A nanobody against the transcriptional regulator LrpC

The surface that the nanobody covered on LrpC, an HTH-type transcriptional regulator from Alphaproteobacteria, consisted of a helix, the strand that followed it, and part of a nearby loop. The helix mixed acidic and hydrophobic side chains, while the strand carried mostly small or branched ones.

Target sequence: MSELARLVGMSAPSVSERVRRLEGAGVIRGFTVDVDTRAIGYQIRAMVRIRPLPGKLHLVGRLIQERPEFVECDKITGDDPFLARLVVHTIEQMDDVLEALSEHAVTSTAVIKGTSVKRRLPPL

Starting nanobody sequence: QVQLVESGGGLVQPGGSLRLSCAASGITGDIRGMGWYRQAPGKQRELVARSTSRGKIRYADSVKGRFTISRDNDKSTVYLQMNSLKPEDTAVYYCNIGWFYSEELRRDNSWGQGTQVTVSS

Computed backbone of the complex, before any changes:
Amino acid sequence: MSELARLVGMSAPSVSERVRRLEGAGVIRGFTVDVDTRAIGYQIRAMVRIRPLPGKLHLVGRLIQERPEFVECDKITGDDPFLARLVVHTIEQMDDVLEALSEHAVTSTAVIKGTSVKRRLPPL
Amino acid sequence: QVQLVESGGGLVQPGGSLRLSCAASGITGDIRGMGWYRQAPGKQRELVARSTSRGKIRYADSVKGRFTISRDNDKSTVYLQMNSLKPEDTAVYYCNIGWFYSEELRRDNSWGQGTQVTVSS
């Protein structure tokens, strides 16, 4: 709170009250840390598009939720209903995750070569 | 693009044999896994047999001892030898092949269109 108060020109108590109000209003949904996953051994990041077989949408959704290697997953429009972010230590681990989905889906994987824009808020 | 074409299905009497083939084209990487699945009318698609590059082979209990999965790497072809066929083996049989990651391929796996196997007297 002290660093935030300095950046916005307010007292720390005033910043704390405003943050609490934003949390109470649901504008701020939480606080977390931003970790460099490669620094802790996760060498591979990938985007995976996933198309379940007919009748397998719910099952594939559960399989994705159950795999901790998937750190994000959105439902998207188009031919592939799921777009997931995969974070693993090795290519072999990525292949194991993809193999687990093979019986119920068709997948398309693109390994992330770099990040041009880090996650940020849209203009406020 | 990888395309899979199954063949070798047909009508056979109980106790007979068939050999299914799945020819793959457009593969530029090593195969991660390959398998055969089947779907009878009104039922969900189920495992018949699957083999991975690490040498693990799985068979459905209902086909163990009667069916054998194999492959010919030079022809990019996966086989299912089906012996001692029973009426309950009647289904559409689908090939599924998955690849190790490759920048040149748009998909990680593919399914064939299916081949009909009918076991009837």

Every structure was computed rather than measured, as was every verdict on whether a mutation helped, harmed or spared binding. Residues were numbered sequentially along each chain, without an antibody numbering scheme. Each design was made from the best one so far, called the incumbent.

In the starting model, Arg32 of the binder's CDR1 and Arg50, Arg54 and Arg58 of its CDR2 formed salt bridges with the target helix at Asp96, Glu99 and Glu103. In CDR3, Asp108 and Asn109 hydrogen-bonded to the target strand, while the framework residue Trp111 rested against target Leu53 and Glu103.

Compared with the starting nanobody, the binder carrying G33I/G98A/R107Y showed a gain in predicted affinity. In CDR3, Arg107 had lain near the like charge of target Arg51. In a shifted pose, Tyr107 packed against target Ile91, Met94, Asp95, Leu98 and Thr109, hydrogen-bonded to Asp95, and paired its backbone with that of Thr109. In CDR1, Gly33 had only grazed target Glu99, whereas Ile33 lay against both Asp95 and Glu99. Binder position 98 made no lasting contact as either glycine or alanine, and the salt bridge of binder Arg32 moved from target Glu99 to Asp95. Replacing a repelled charge with a ring that spanned helix and strand probably helped, but the mutations arrived together and none could be credited alone. All three were carried forward.

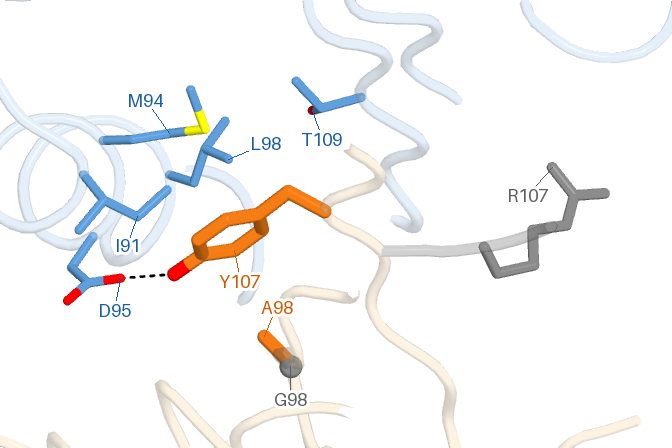
R107Y and G98A near target Ile91, Met94, Asp95, Leu98 and Thr109, with the old binder laid onto the new pose, old side chains in gray, new ones in orange and target residues in blue. Each close-up shows one of several predicted models, with close polar atoms joined by dashes; only those that persist from model to model count as bonds in the text.

In the S53V variant, the modelled interaction with the target was essentially preserved. Ser53 of CDR2 only brushed target Asp95, and valine did the same, so the added hydrophobic bulk apparently found little to rest on. The incumbent was retained.

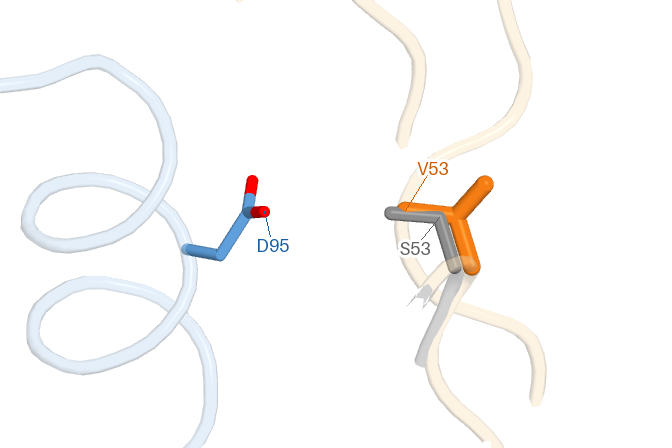
S53V beside target Asp95.

Variant E103R was predicted to behave as an improved binder. This CDR3 position, distinct from the target's own Glu103, made no stable contact before or after, and binder Arg106 lost its packing against target Ala110. The contacts therefore did not explain the gain, although exchanging a negative charge for a positive one may have suited the acidic site at longer range. This design became the incumbent.

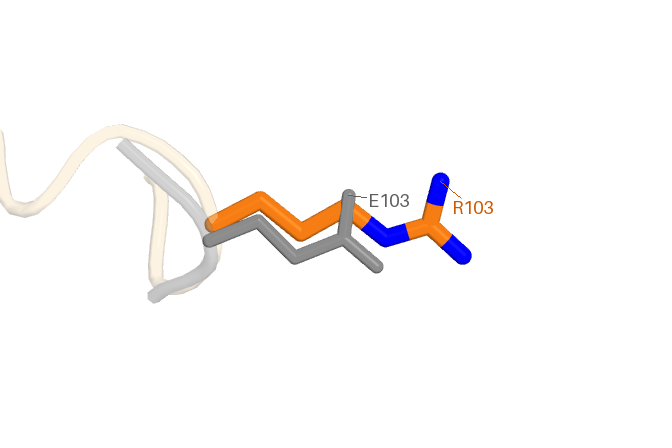
E103R on the binder, with no target residue close enough to be drawn.

Relative to the incumbent, the binder carrying Y107F showed a large loss of predicted affinity. Phenylalanine kept the packing against the target helix and the backbone pairing with Thr109. Lacking a hydroxyl, however, it could not hydrogen-bond to target Asp95, and it no longer packed against Thr109. Binder Arg32 and Ile33 also lost packing on the helix, and new contacts from Arg106 and Trp111 did not compensate. The hydroxyl thus seemed to help seat both the ring and its neighbors. Tyrosine was kept.

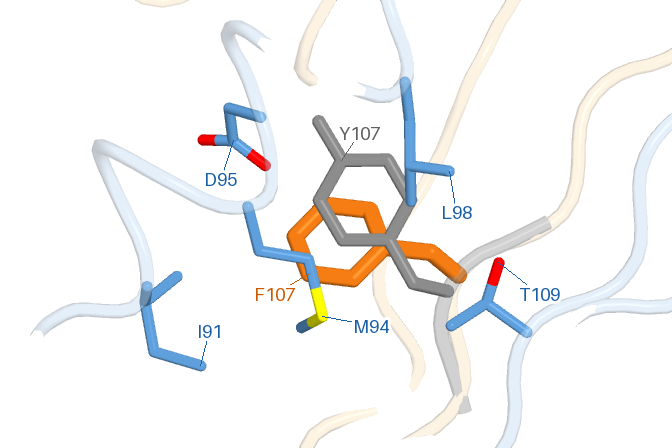
Y107F among target Ile91, Met94, Asp95, Leu98 and Thr109.

In the R32K/Y107T/N109Q variant, the computed interaction was greatly weakened. Binder Arg32 had formed salt bridges with target Glu92 and Asp95, Tyr107 had spanned helix and strand, and Asn109 had hydrogen-bonded to the strand at Ala105 and Thr107. The variant could not be placed reliably on the target, so its contacts were unknown and the loss could not be assigned to any one mutation. None was adopted.

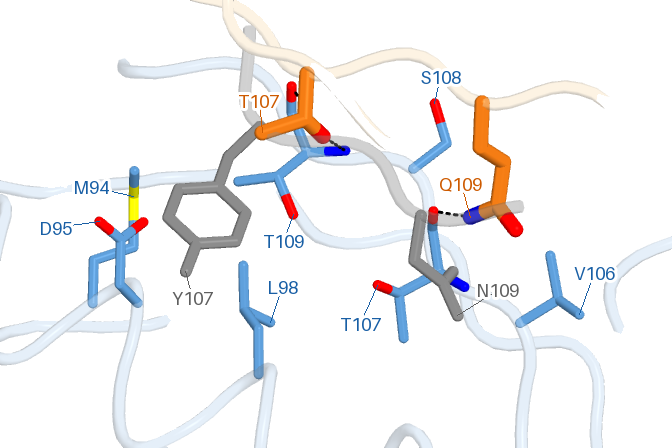
Y107T and N109Q with target Met94, Asp95, Leu98 and Val106 through Thr109.

Variant R106L behaved in the prediction as a severely compromised binder. Arginine and leucine at this CDR3 position both made only glancing contact with target Thr109, so direct contacts did not account for the result. Nearby, however, binder Asp108 and Asn109 lost hydrogen bonds to the target backbone at Thr109 and Ala105, respectively, while framework Leu47 gained contact with target Glu103. The arginine may have mattered through its charge or its influence on the loop's shape, and it was retained.

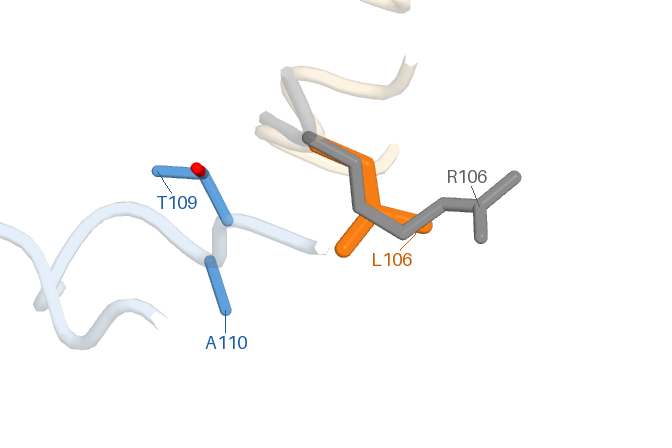
R106L near target Thr109 and Ala110.

Against the incumbent, the binder carrying R50H showed a steep fall in expected affinity. Arg50 of CDR2 had formed salt bridges with target Glu99 and Glu103, which lay about a helical turn apart. Histidine still packed against Glu99 and hydrogen-bonded to it, but the salt bridges were gone. A shorter, mostly neutral side chain was presumably a poor substitute for a long cation that could reach both carboxylates. The mutation was discarded.

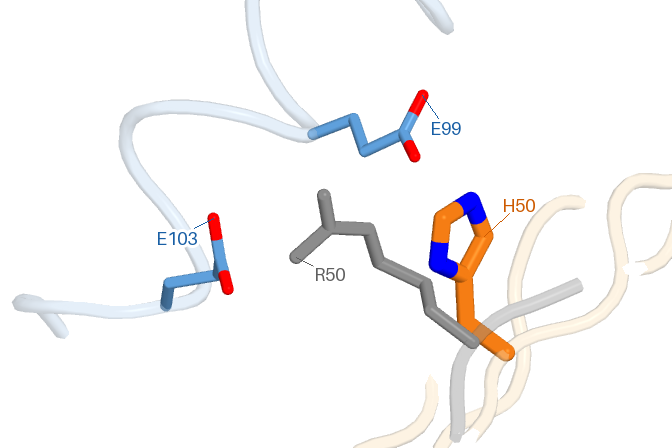
R50H with target Glu99 and Glu103.

In the I33T variant, the predicted interaction was weakened. Ile33 had lain against target Asp95 and Glu99, whereas threonine made no persistent contact, and binder Tyr107 lost its packing against target Ile91. Even acidic residues offer carbon atoms for packing, and the smaller, more polar threonine seemed unable to use them. Isoleucine stayed.

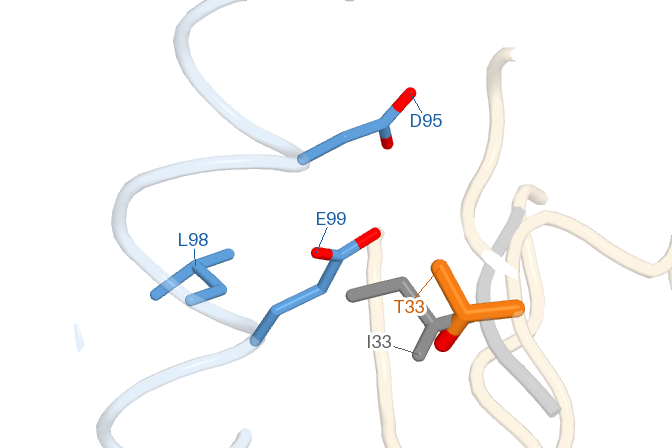
I33T facing target Asp95, Leu98 and Glu99.

Variant Y107L was modelled as a much poorer binder. No dependable pose emerged to compare with the contacts that tyrosine had made across the helix and strand. Leucine is hydrophobic but has neither a flat ring nor a hydroxyl, which suggested that hydrophobicity alone was insufficient here. The incumbent stood.

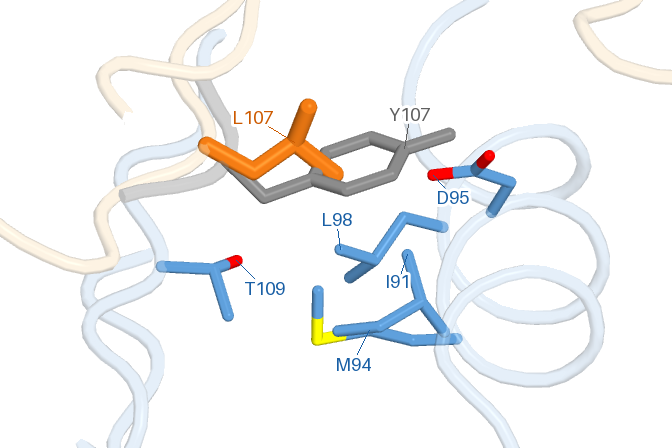
Y107L with target Ile91, Met94, Asp95, Leu98 and Thr109.

In comparison with the incumbent, the binder carrying R106D showed a large loss of computed affinity. Arg106 had scarcely reached target Thr109, yet with aspartate the binder's placement became uncertain. Repulsion from the acidic site may have contributed, but neutral leucine had also fared badly, so the simpler inference was that arginine supplied something both replacements lacked. The design was set aside.

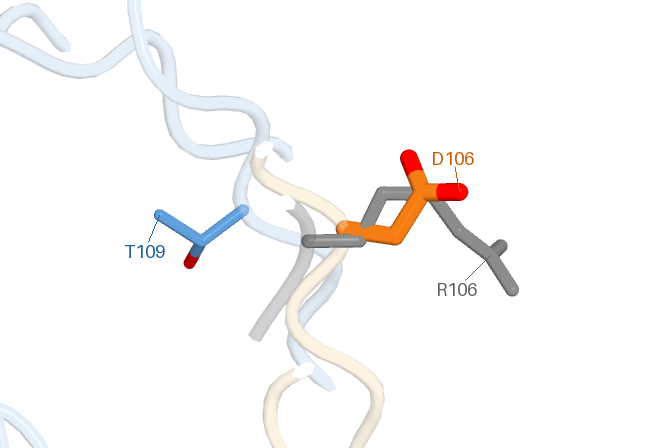
R106D near target Thr109, with the variant laid onto the earlier design's pose.

In the I33R variant, the modelled interaction was weakened. Like isoleucine, arginine packed against target Glu99, and it replaced the packing on Asp95 with a salt bridge. Binder Trp111 also gained a hydrogen bond to the backbone of target Ser102. However, binder Tyr107 lost its hydrogen bond to Asp95, and Arg32 and Phe100 came away from target Ile91. The new charge pair apparently cost more in neighboring contacts than it returned, and Ile33 was kept.

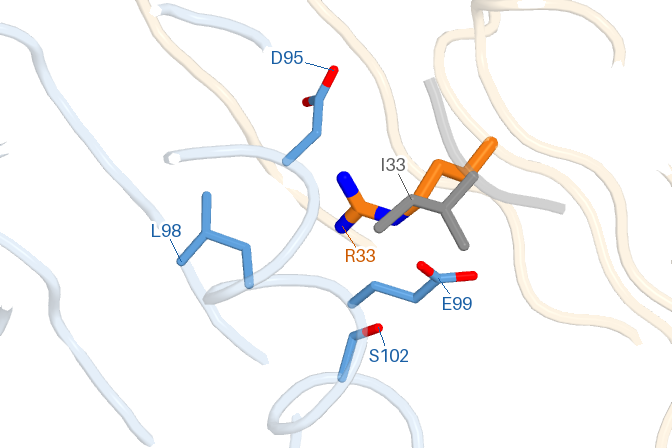
I33R with target Asp95, Leu98, Glu99 and Ser102.

Variant Y107N was predicted to be a heavily compromised binder. Whereas tyrosine had covered target Ile91, Met94 and Leu98, the asparagine variant yielded no trustworthy arrangement of the complex. Asparagine can form hydrogen bonds, but it probably lacked the reach and nonpolar surface to cover that patch while engaging Asp95. It was not carried forward.

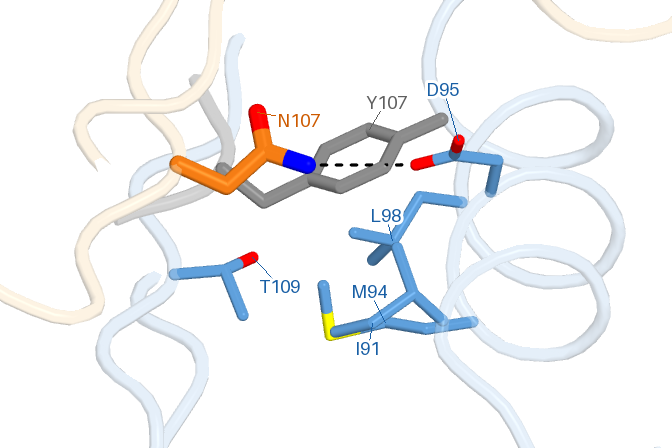
Y107N with target Ile91, Met94, Asp95, Leu98 and Thr109.

Compared with the incumbent, the binder carrying S53G showed essentially no change in predicted affinity. In this incumbent's model, Ser53 hydrogen-bonded to target Asp95, and glycine gave up that contact. Together with the valine result, this implied that the bond contributed little, in contrast to the one that Tyr107 made to the same aspartate. Serine remained.

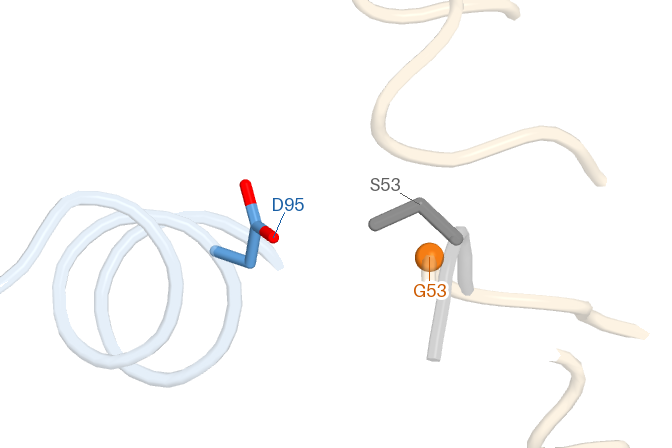
S53G beside target Asp95.

In the T52V variant, the computed interaction was strengthened. Thr52 of CDR2 had only skimmed target Glu99, whereas valine packed against both Asp95 and Glu99, although binder Ile33 lost its contact with Asp95. Valine has nearly the shape of threonine, with a methyl in place of the hydroxyl, so the gain plausibly came from better nonpolar packing against the helix. This design became the incumbent.

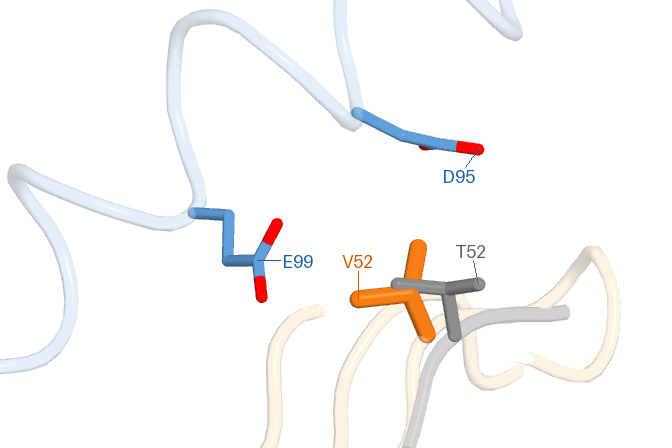
T52V with target Asp95 and Glu99.

Variant R50P/F100I/Y107F behaved in the model as a far weaker binder. Arg50 had paired with target Glu99 and Glu103, Phe100 of CDR3 had rested on target Ile91, and Tyr107 had hydrogen-bonded to target Asp95. The variant had no reliable pose. Y107F alone and an earlier replacement of Arg50 had each been costly, so both positions probably contributed, while the effect of F100I could not be separated. The incumbent was unchanged.

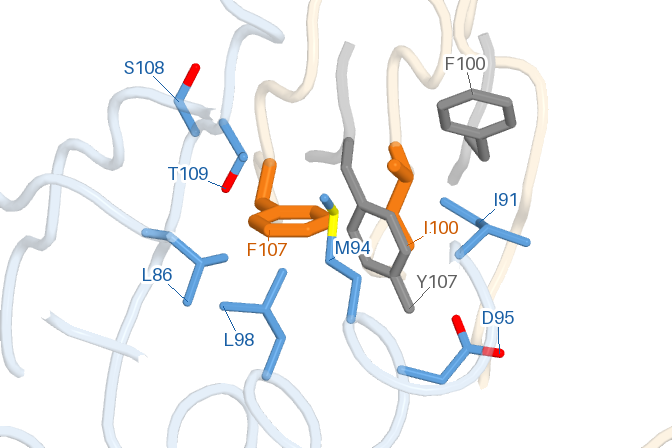
Y107F and F100I near target Leu86, Ile91, Met94, Asp95, Leu98, Ser108 and Thr109, with the variant laid onto the earlier design's pose.

The best design overall carried G33I/T52V/G98A/E103R/R107Y. It was predicted to bind far better than the starting nanobody, and its interface was modelled with moderate confidence.

Final nanobody sequence: QVQLVESGGGLVQPGGSLRLSCAASGITGDIRIMGWYRQAPGKQRELVARSVSRGKIRYADSVKGRFTISRDNDKSTVYLQMNSLKPEDTAVYYCNIAWFYSRELRYDNSWGQGTQVTVSS

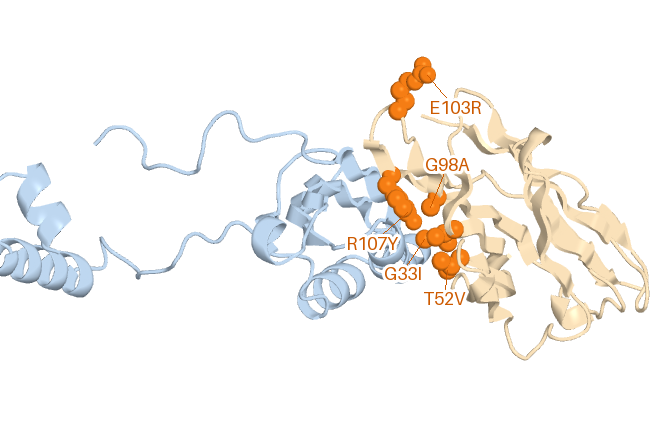
The whole final complex, with the target in pale blue, the binder in pale orange and the side chains that differ from the start as orange spheres.

The predictions favored a binder that held the target's helix and strand together. At its center was Tyr107, whose ring covered target Ile91, Met94 and Leu98 while its hydroxyl engaged Asp95. Along with Leu105, Asp108 and Asn109, it also hydrogen-bonded to the target strand. The acidic helix was best met by arginine at binder position 50, bridging Glu99 and Glu103, and by branched nonpolar side chains at positions 33 and 52. Arginine was also preferred at binder positions 103 and 106 despite little or no direct contact, whereas position 53 tolerated both valine and glycine. The predictions argued against replacing Tyr107, even with phenylalanine, against giving up Arg50 or Arg106, and against a polar or charged residue at position 33, even one that added a salt bridge.